Side-chain swaps in a minibinder against a cupin domain

The site on this cupin type-2 domain-containing protein posed a mixed chemical problem. Its strands offered backbone hydrogen-bonding groups and nonpolar side chains, with hydroxyls and charges of both signs scattered across them and the nearby loops. A binder had to cover the greasy surface while compensating polar groups for the water they gave up. All structures and binding effects described here were computed, and none was measured.

Target sequence: MDKGFSKDLSELMQFPTEGIFSTVLAKDEGYNYTLMCLAAGTNIDEHTSTKTGVVQVLKGKGIFRLFDKDIEMKEGTFIFMPANAPHSLHADEDLAILLCLTK

Starting minibinder, 91 residues: SEGFRILVVPPGLSPEERLEIIRKVLDDPEVIERARRQLEEAKRLGLPEWLILILRYREDEPENLRVWLWLAVPADTSEEEAREQAENLVR

Predicted complex (target, then binder):
Amino acid sequence: MDKGFSKDLSELMQFPTEGIFSTVLAKDEGYNYTLMCLAAGTNIDEHTSTKTGVVQVLKGKGIFRLFDKDIEMKEGTFIFMPANAPHSLHADEDLAILLCLTK
Amino acid sequence: SEGFRILVVPPGLSPEERLEIIRKVLDDPEVIERARRQLEEAKRLGLPEWLILILRYREDEPENLRVWLWLAVPADTSEEEAREQAENLVR
Repeated sequence: MDKGFSKDLSELMQFPTEGIFSTVLAKDEGYNYTLMCLAAGTNIDEHTSTKTGVVQVLKGKGIFRLFDKDIEMKEGTFIFMPANAPHSLHADEDLAILLCLTK
Repeated sequence: SEGFRILVVPPGLSPEERLEIIRKVLDDPEVIERARRQLEEAKRLGLPEWLILILRYREDEPENLRVWLWLAVPADTSEEEAREQAENLVR
């Protein structure tokens, strides 16, 4: 039986010089929860995912484009993106997000 | 339309061996220098890691690969799980 766990995500945050440092927190067949730490200036160009997603901003600032709307990312910003929604992201500074993908 | 290719650069190899893995797939001096800097910073921080390059290409030019994302994953991750993390970003 899986007993669960807890972690302090601020202690897991590590930012690379460029790109993304990604740490899986929990996953199973129907979900994947990942801490993603994006270096300032990182872009994730527009794409889609077959999975529904939540992006919870933990630290930093950036711009998240969802369909044709730009969303300011700042500590506390919560973004729900439906499956197959076009989206992109630009990190204005070191940006940490919790990414939750579900089927 | 575009495709993706995942290039996995394992931890536990010498820096030269890891750079050669990248060079065999994408011999681009700018990419190699970025990879060198990434590897040097990880060593300075004591951060053994899988380095993963997610490459993008147009279907009508499949040999013209461009780096879409640089992804680092903790070294205690299995190769299968590291590759899966990259695949989750493109699917």

In the starting model, the binder's third strand paired with the target backbone at I20 and S22. Its second helix faced the target loop around E18, and its third helix lay across target S22, V24, K27 and M36. Each variant was made from the best design so far, called the parent, and compared with it. Swaps always refer to binder residues.

The first variant combined W68->Y and A72->D in the third strand. W68 had rested against target I44, D45 and H47, while A72 had paired with the target backbone and touched target F21. This variant was predicted to bind far less tightly than the parent. It could not be placed reliably on the target. A smaller ring and a charge beside a phenylalanine were both plausible causes.

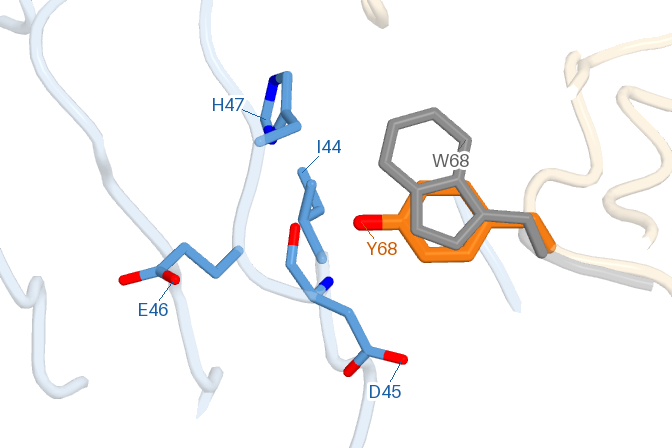
W68->Y overlaid on the parent's pose near target I44, D45 and H47, with the old side chain gray, the new one orange and target residues blue. Only one of the repeated predictions is pictured each time, with dashes for its possible hydrogen bonds; only those that persist from model to model count as bonds in the text.

A72->D was next combined with R34->E and N88->E. Binder R34, in the second helix, had formed a salt bridge with target E18, and binder N88, in the third, had hydrogen-bonded to target K51. The predicted effect on affinity was detrimental. The binder shifted, with D72 pairing farther along the target strand at S22 and V24. Binder E34 met target P16 and T17, and E88 had no lasting partner. Repulsion from target E18 or a poorly accommodated aspartate may have driven the slip.

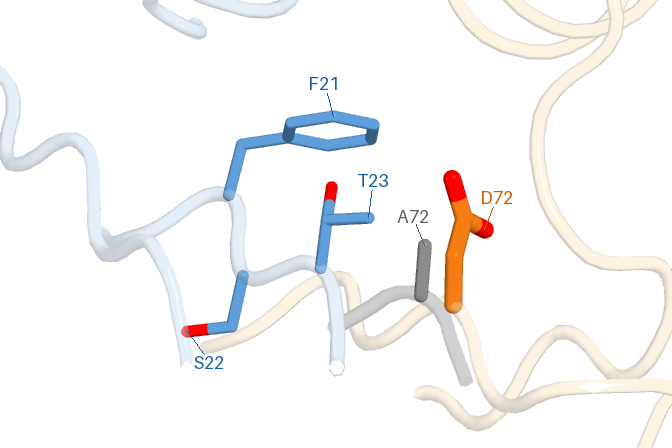
A72->D near target F21, S22 and T23, with the parent overlaid on the variant's pose.

Another variant carried W70->H, L71->S and E81->W. In the third strand, W70 had paired with the backbone of target I20 and L71 had leaned on target I20 and S22. E81, in the third helix, had touched target K27. In short, much worse binding was expected. No dependable bound arrangement emerged. Losing leucine's nonpolar cover over the paired strands was one possible cause among the three swaps.

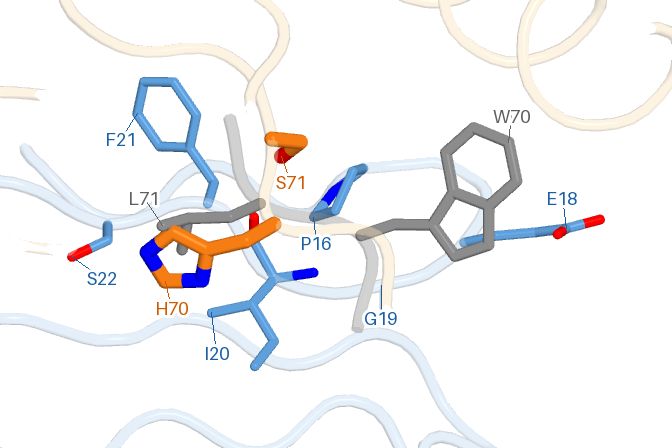
W70->H and L71->S overlaid on the parent's pose near target E18, I20 and S22.

V73->A, P74->I and Q85->M came together. On the third strand, V73 had grazed target F21 and S22 and P74 had sat against F21. Q85, in the third helix, had hydrogen-bonded to target S22 and touched V24. The binder with these swaps was a far weaker predicted hit than the parent. Its placement was uncertain, so the loss of proline's rigidity or glutamine's hydrogen bond could only be suspected.

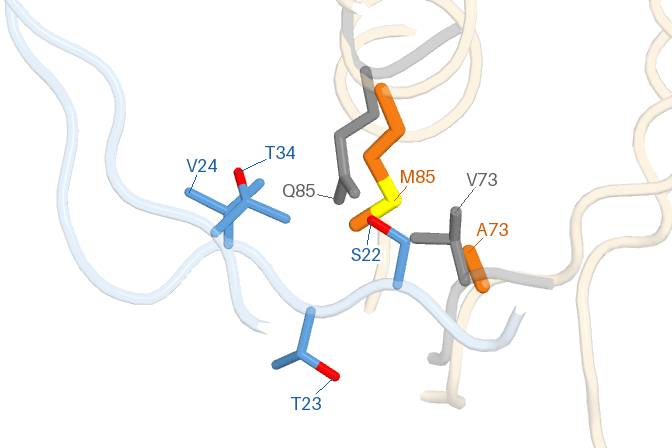
Q85->M and V73->A with target S22, T23, V24 and T34.

Q38->I changed a second-helix glutamine that had only skimmed target P16, T17 and E18. After this swap, the binder was predicted to hold the target more tightly than the parent did. I38 settled against target E18, suggesting that a side chain with a shorter reach fitted this loop better. The variant became the parent.

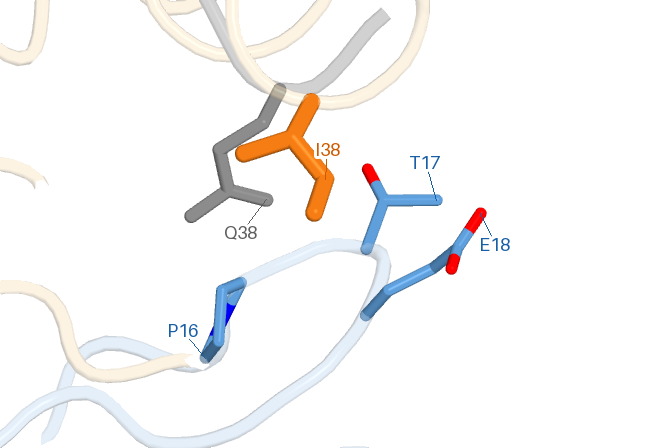
Q38->I beside target P16, T17 and E18.

N88->T replaced an asparagine that, in this parent, lay at the fringe of target N32, K51 and L101. The variant was predicted to bind about as tightly as the parent, and was not kept. T88 rested on target N32, a contact that apparently added little.

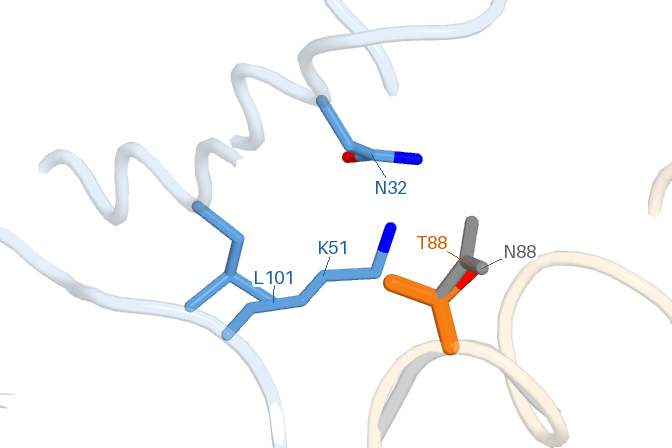
N88->T among target N32, K51 and L101.

E49->M and R56->Y altered the second strand, where E49 had brushed target F21 and R56 had hydrogen-bonded to the backbone of target E46. No effect on affinity was expected, and the parent stayed. Neither new side chain held a contact, and binder R37 lost its salt bridge to target E18. Binder E41, however, gained packing on target P16 and hydrogen bonds to T17, so gains and losses may have cancelled.

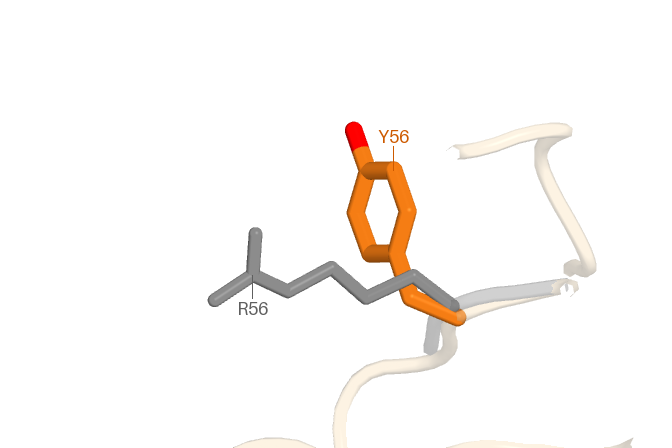
R56->Y with the parent overlaid on the variant's pose and no target residue near enough to draw.

Q85->F was paired with R91->Q. Q85 had hydrogen-bonded to target S22, and the binder's terminal R91 had bonded through its backbone to target S49 and T50. The short version of the prediction was worse binding. F85 spread over target S22, V24, T34 and M36, Q91 scarcely reached target T50, and binder L71 came away from target S22. The broader packing probably failed to repay the lost hydrogen bonds.

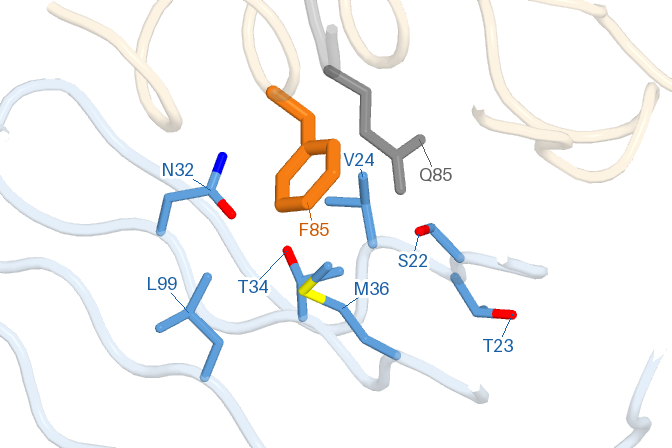
Q85->F with target S22, V24, T34 and M36.

W70->L and L71->S changed the neighbours that had met target I20 through backbone and side chain, respectively. The binder with this pair was computed to be a much weaker hit than the parent. It had no trustworthy position on the target. Both variants containing L71->S had now behaved this way, which cast suspicion on serine, although both had also replaced W70.

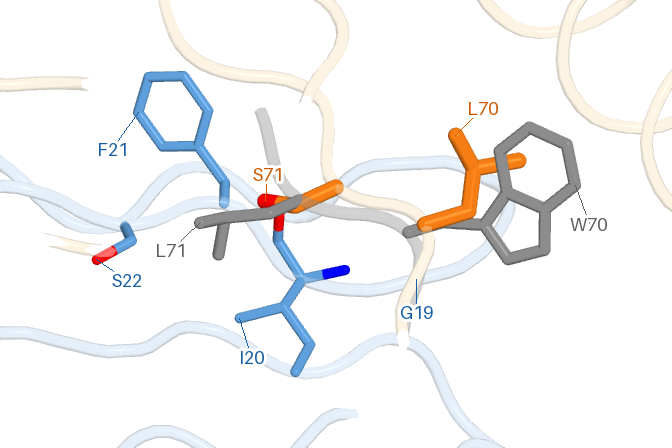
W70->L and L71->S overlaid on the parent's pose near target I20, F21 and S22.

L71->Y and E81->W enlarged the leucine that lay on target I20 and S22 and the glutamate beside target K27. After these swaps, the modelled binder held on far more loosely than the parent. Its pose moved, Y71 left target I20 for S22 and V24, and W81 lay against target K27. Binder R37 and R56 lost their polar links. The extra bulk may have pushed the partners out of alignment.

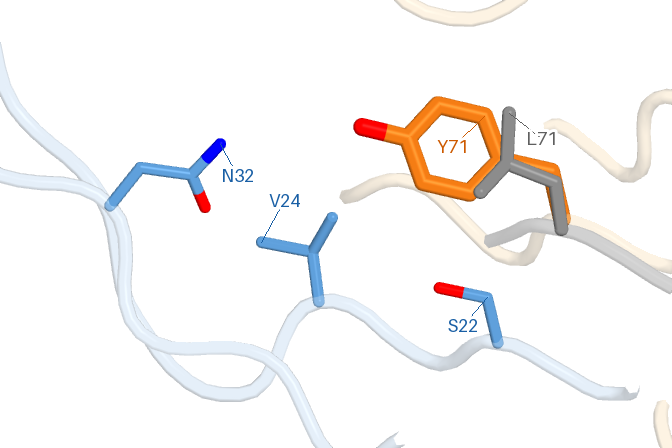
L71->Y near target S22, V24 and N32, with the parent overlaid on the variant's pose.

I38->N put an amide where isoleucine had touched target E18. This variant was predicted to bind about as tightly as the parent, which kept I38. N38 both touched and hydrogen-bonded to target E18, and binder W70 also engaged that glutamate while R37 let go. Fit therefore seemed to matter more than greasiness at position 38.

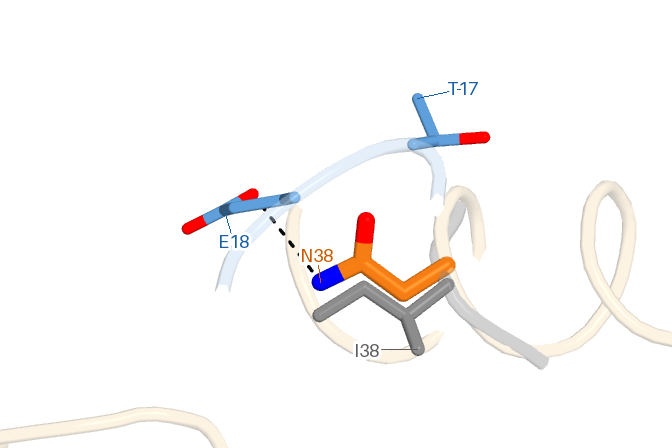
I38->N beside target T17 and E18.

L71->T, V73->T and E81->T followed. L71 had covered target I20 and S22, V73 had been marginal to target F21 and S22, and E81 had met target K27. The expected effect on affinity was negligible, and the parent remained. T71 still contacted target I20, T73 reached target S22, and T81 touched target V24 and K27. Threonine's branched side chain may have partly stood in for leucine, or the other swaps may have compensated.

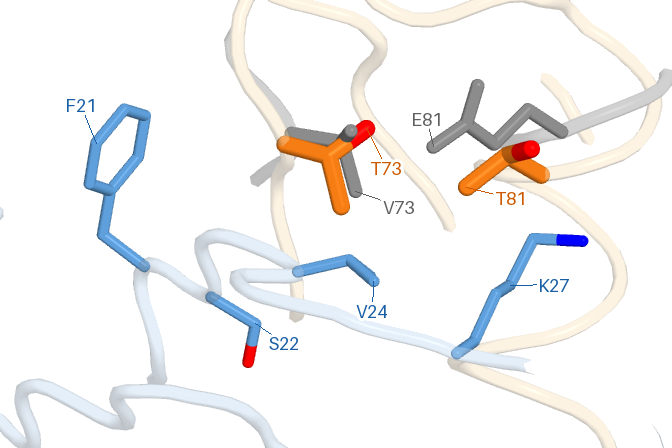
E81->T and V73->T with target F21, S22, V24 and K27.

L45->K accompanied W70->R. L45, in the second helix, had lacked a consistent target contact, and W70 had engaged target I20 through its backbone. In brief, better binding was predicted, and both swaps were carried forward. R70 kept the backbone bond and formed a salt bridge with target E18, while binder R37 lost its own. K45 only grazed target F15. Since one bridge replaced another, the gain may have come from trading exposed nonpolar side chains for polar ones, with neither swap separately creditable.

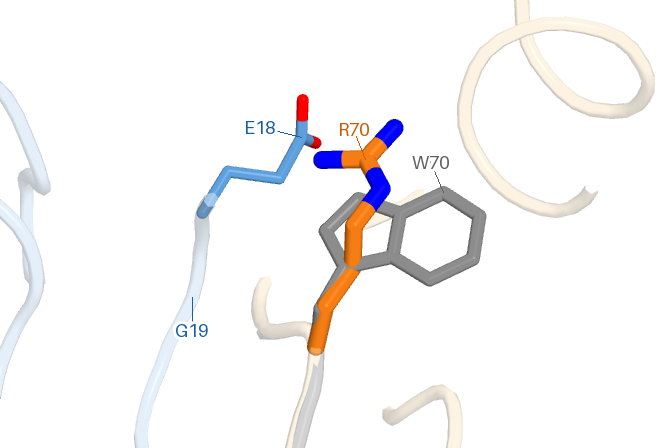
W70->R beside target E18 and G19.

L71->F and Q85->M replaced the leucine on target I20 and the glutamine bonded to target S22. The resulting binder was a far weaker predicted hit than the parent. F71 stayed on target I20, and M85 lay over target S22, T23 and V24 without the hydrogen bond. Binder R56 also lost its bond to target E46. Crowding at 71 or the missing amide at 85 could have been responsible.

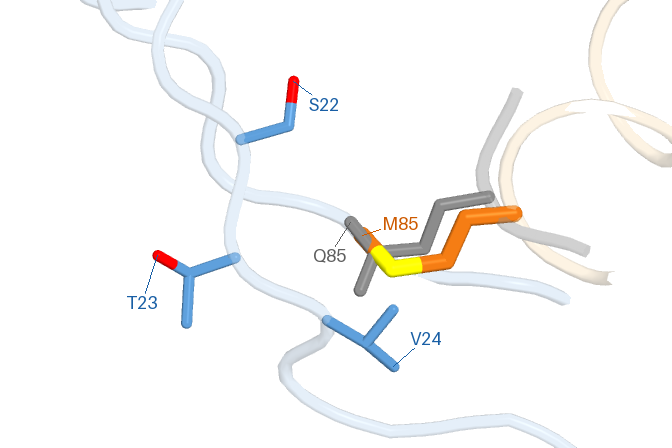
Q85->M with target S22, T23 and V24.

L71->A alone trimmed the leucine resting on target I20. After the swap, the binder was expected to hold on more loosely than the parent. A71 still reached target I20, but binder R34 lost packing on target E18 and binder R56 lost its bond to target E46. A methyl group probably filled this space too poorly to seat the strand.

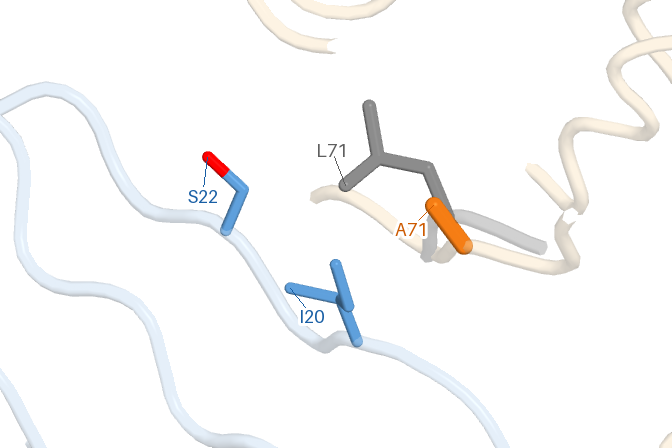
L71->A beside target I20 and S22.

L47->T, E81->W and E84->W were made together. Loop residue L47 had touched target Q14, and both third-helix glutamates had formed salt bridges with target K27. This variant was predicted to bind much less tightly than the parent. T47 drew back from target Q14, while the tryptophans lay against target K27, with W81 also on V24 and W84 on N32. Aromatic packing was seemingly a poor substitute for charge pairing.

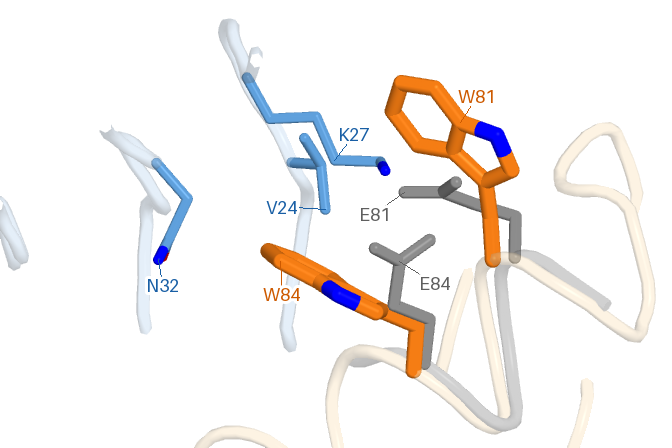
E81->W and E84->W around target V24, K27 and N32.

The next variant combined P15->I, R70->E and E81->D. P15, in the first helix, had no regular target partner, R70 had bridged to target E18, and E81 had bridged to target K27. The computed effect on affinity was strongly beneficial, and this became the parent. I15 stayed off the target, E70 kept only its backbone bond, and D81 kept the salt bridge. Binder R37 regained target E18, and binder E41 settled on target P16. Removing R70 may have freed that loop for the second helix, though no swap was isolated.

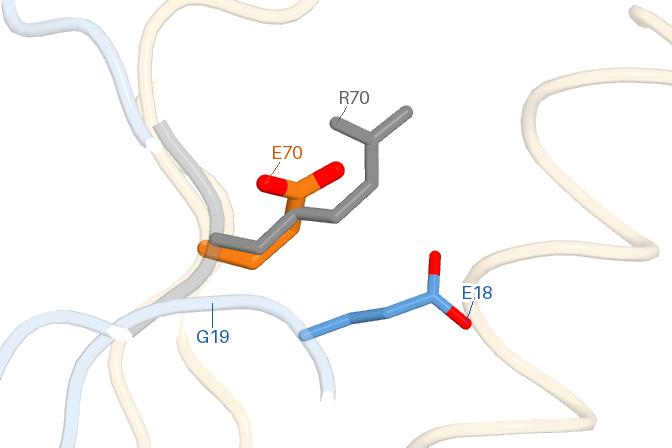
R70->E beside target E18 and G19.

D81->E lengthened the acid paired with target K27. In short, no change in binding was expected, and D81 stayed. E81 made only glancing contact with the lysine, suggesting that this bridge was dispensable while binder E84 remained, and that the preceding gain owed more to P15->I or R70->E.

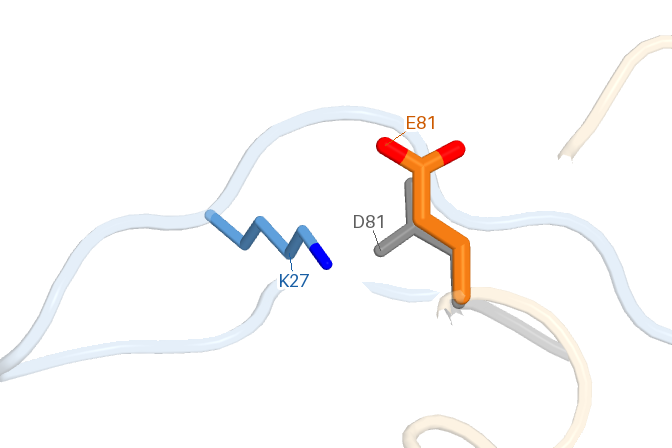
D81->E beside target K27.

R34->E and E84->Y replaced residues that had formed salt bridges with target E18 and K27, respectively. The binder with these swaps was a much weaker hit than the parent in the prediction. E34 put a negative charge near target E18, and Y84 touched target K27 without balancing its charge. Repulsion and the lost bridges probably outweighed new contacts from binder A72 and N88.

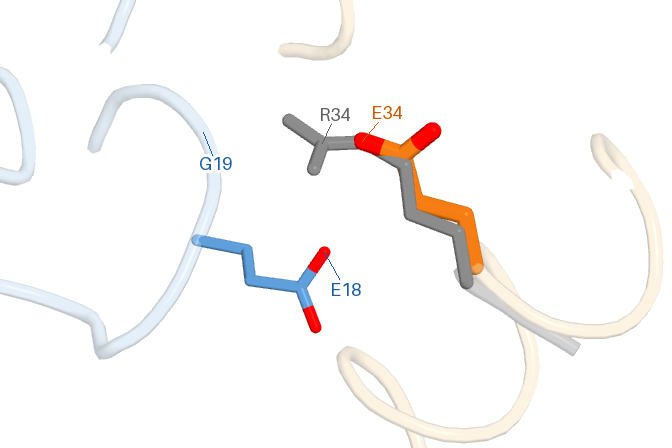
R34->E beside target E18 and G19.

The best design overall carried P15->I, Q38->I, L45->K, W70->E and E81->D. It was predicted to bind far better than the start, with a confidently modelled interface.

Final sequence: SEGFRILVVPPGLSIEERLEIIRKVLDDPEVIERARRILEEAKRKGLPEWLILILRYREDEPENLRVWLELAVPADTSEEDAREQAENLVR

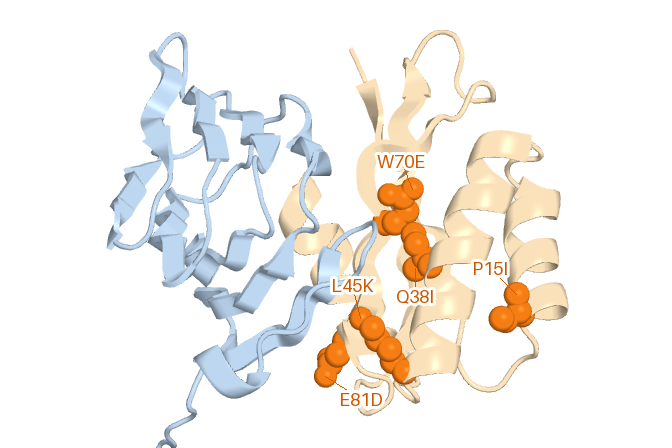
The final complex, with the target pale blue, the binder pale orange and side chains that differ from the start as orange spheres.

The predictions favored a binder whose third strand paired with target I20 and S22 through positions 70 and 72, flanked by nonpolar packing from binder W68, L69, L71 and P74. Position 71 suited a medium, branched side chain. Alanine there weakened predicted binding, threonine was tolerated alongside other swaps, and every variant with serine or an aromatic ring fared badly. Variants with aspartate at 72 also fell behind, whereas position 70 accepted either charge.

Around that strand, the predictions favored arginines at binder 34 and 37 for target E18, a compact isoleucine or asparagine at 38, and acids at 81 and 84 facing target K27. Glutamine at 85 supplied hydrogen bonding to target S22. The features to avoid, each judged from combined swaps, were an acid at 34, aromatic rings at 81 or 84, and a nonpolar replacement at 85.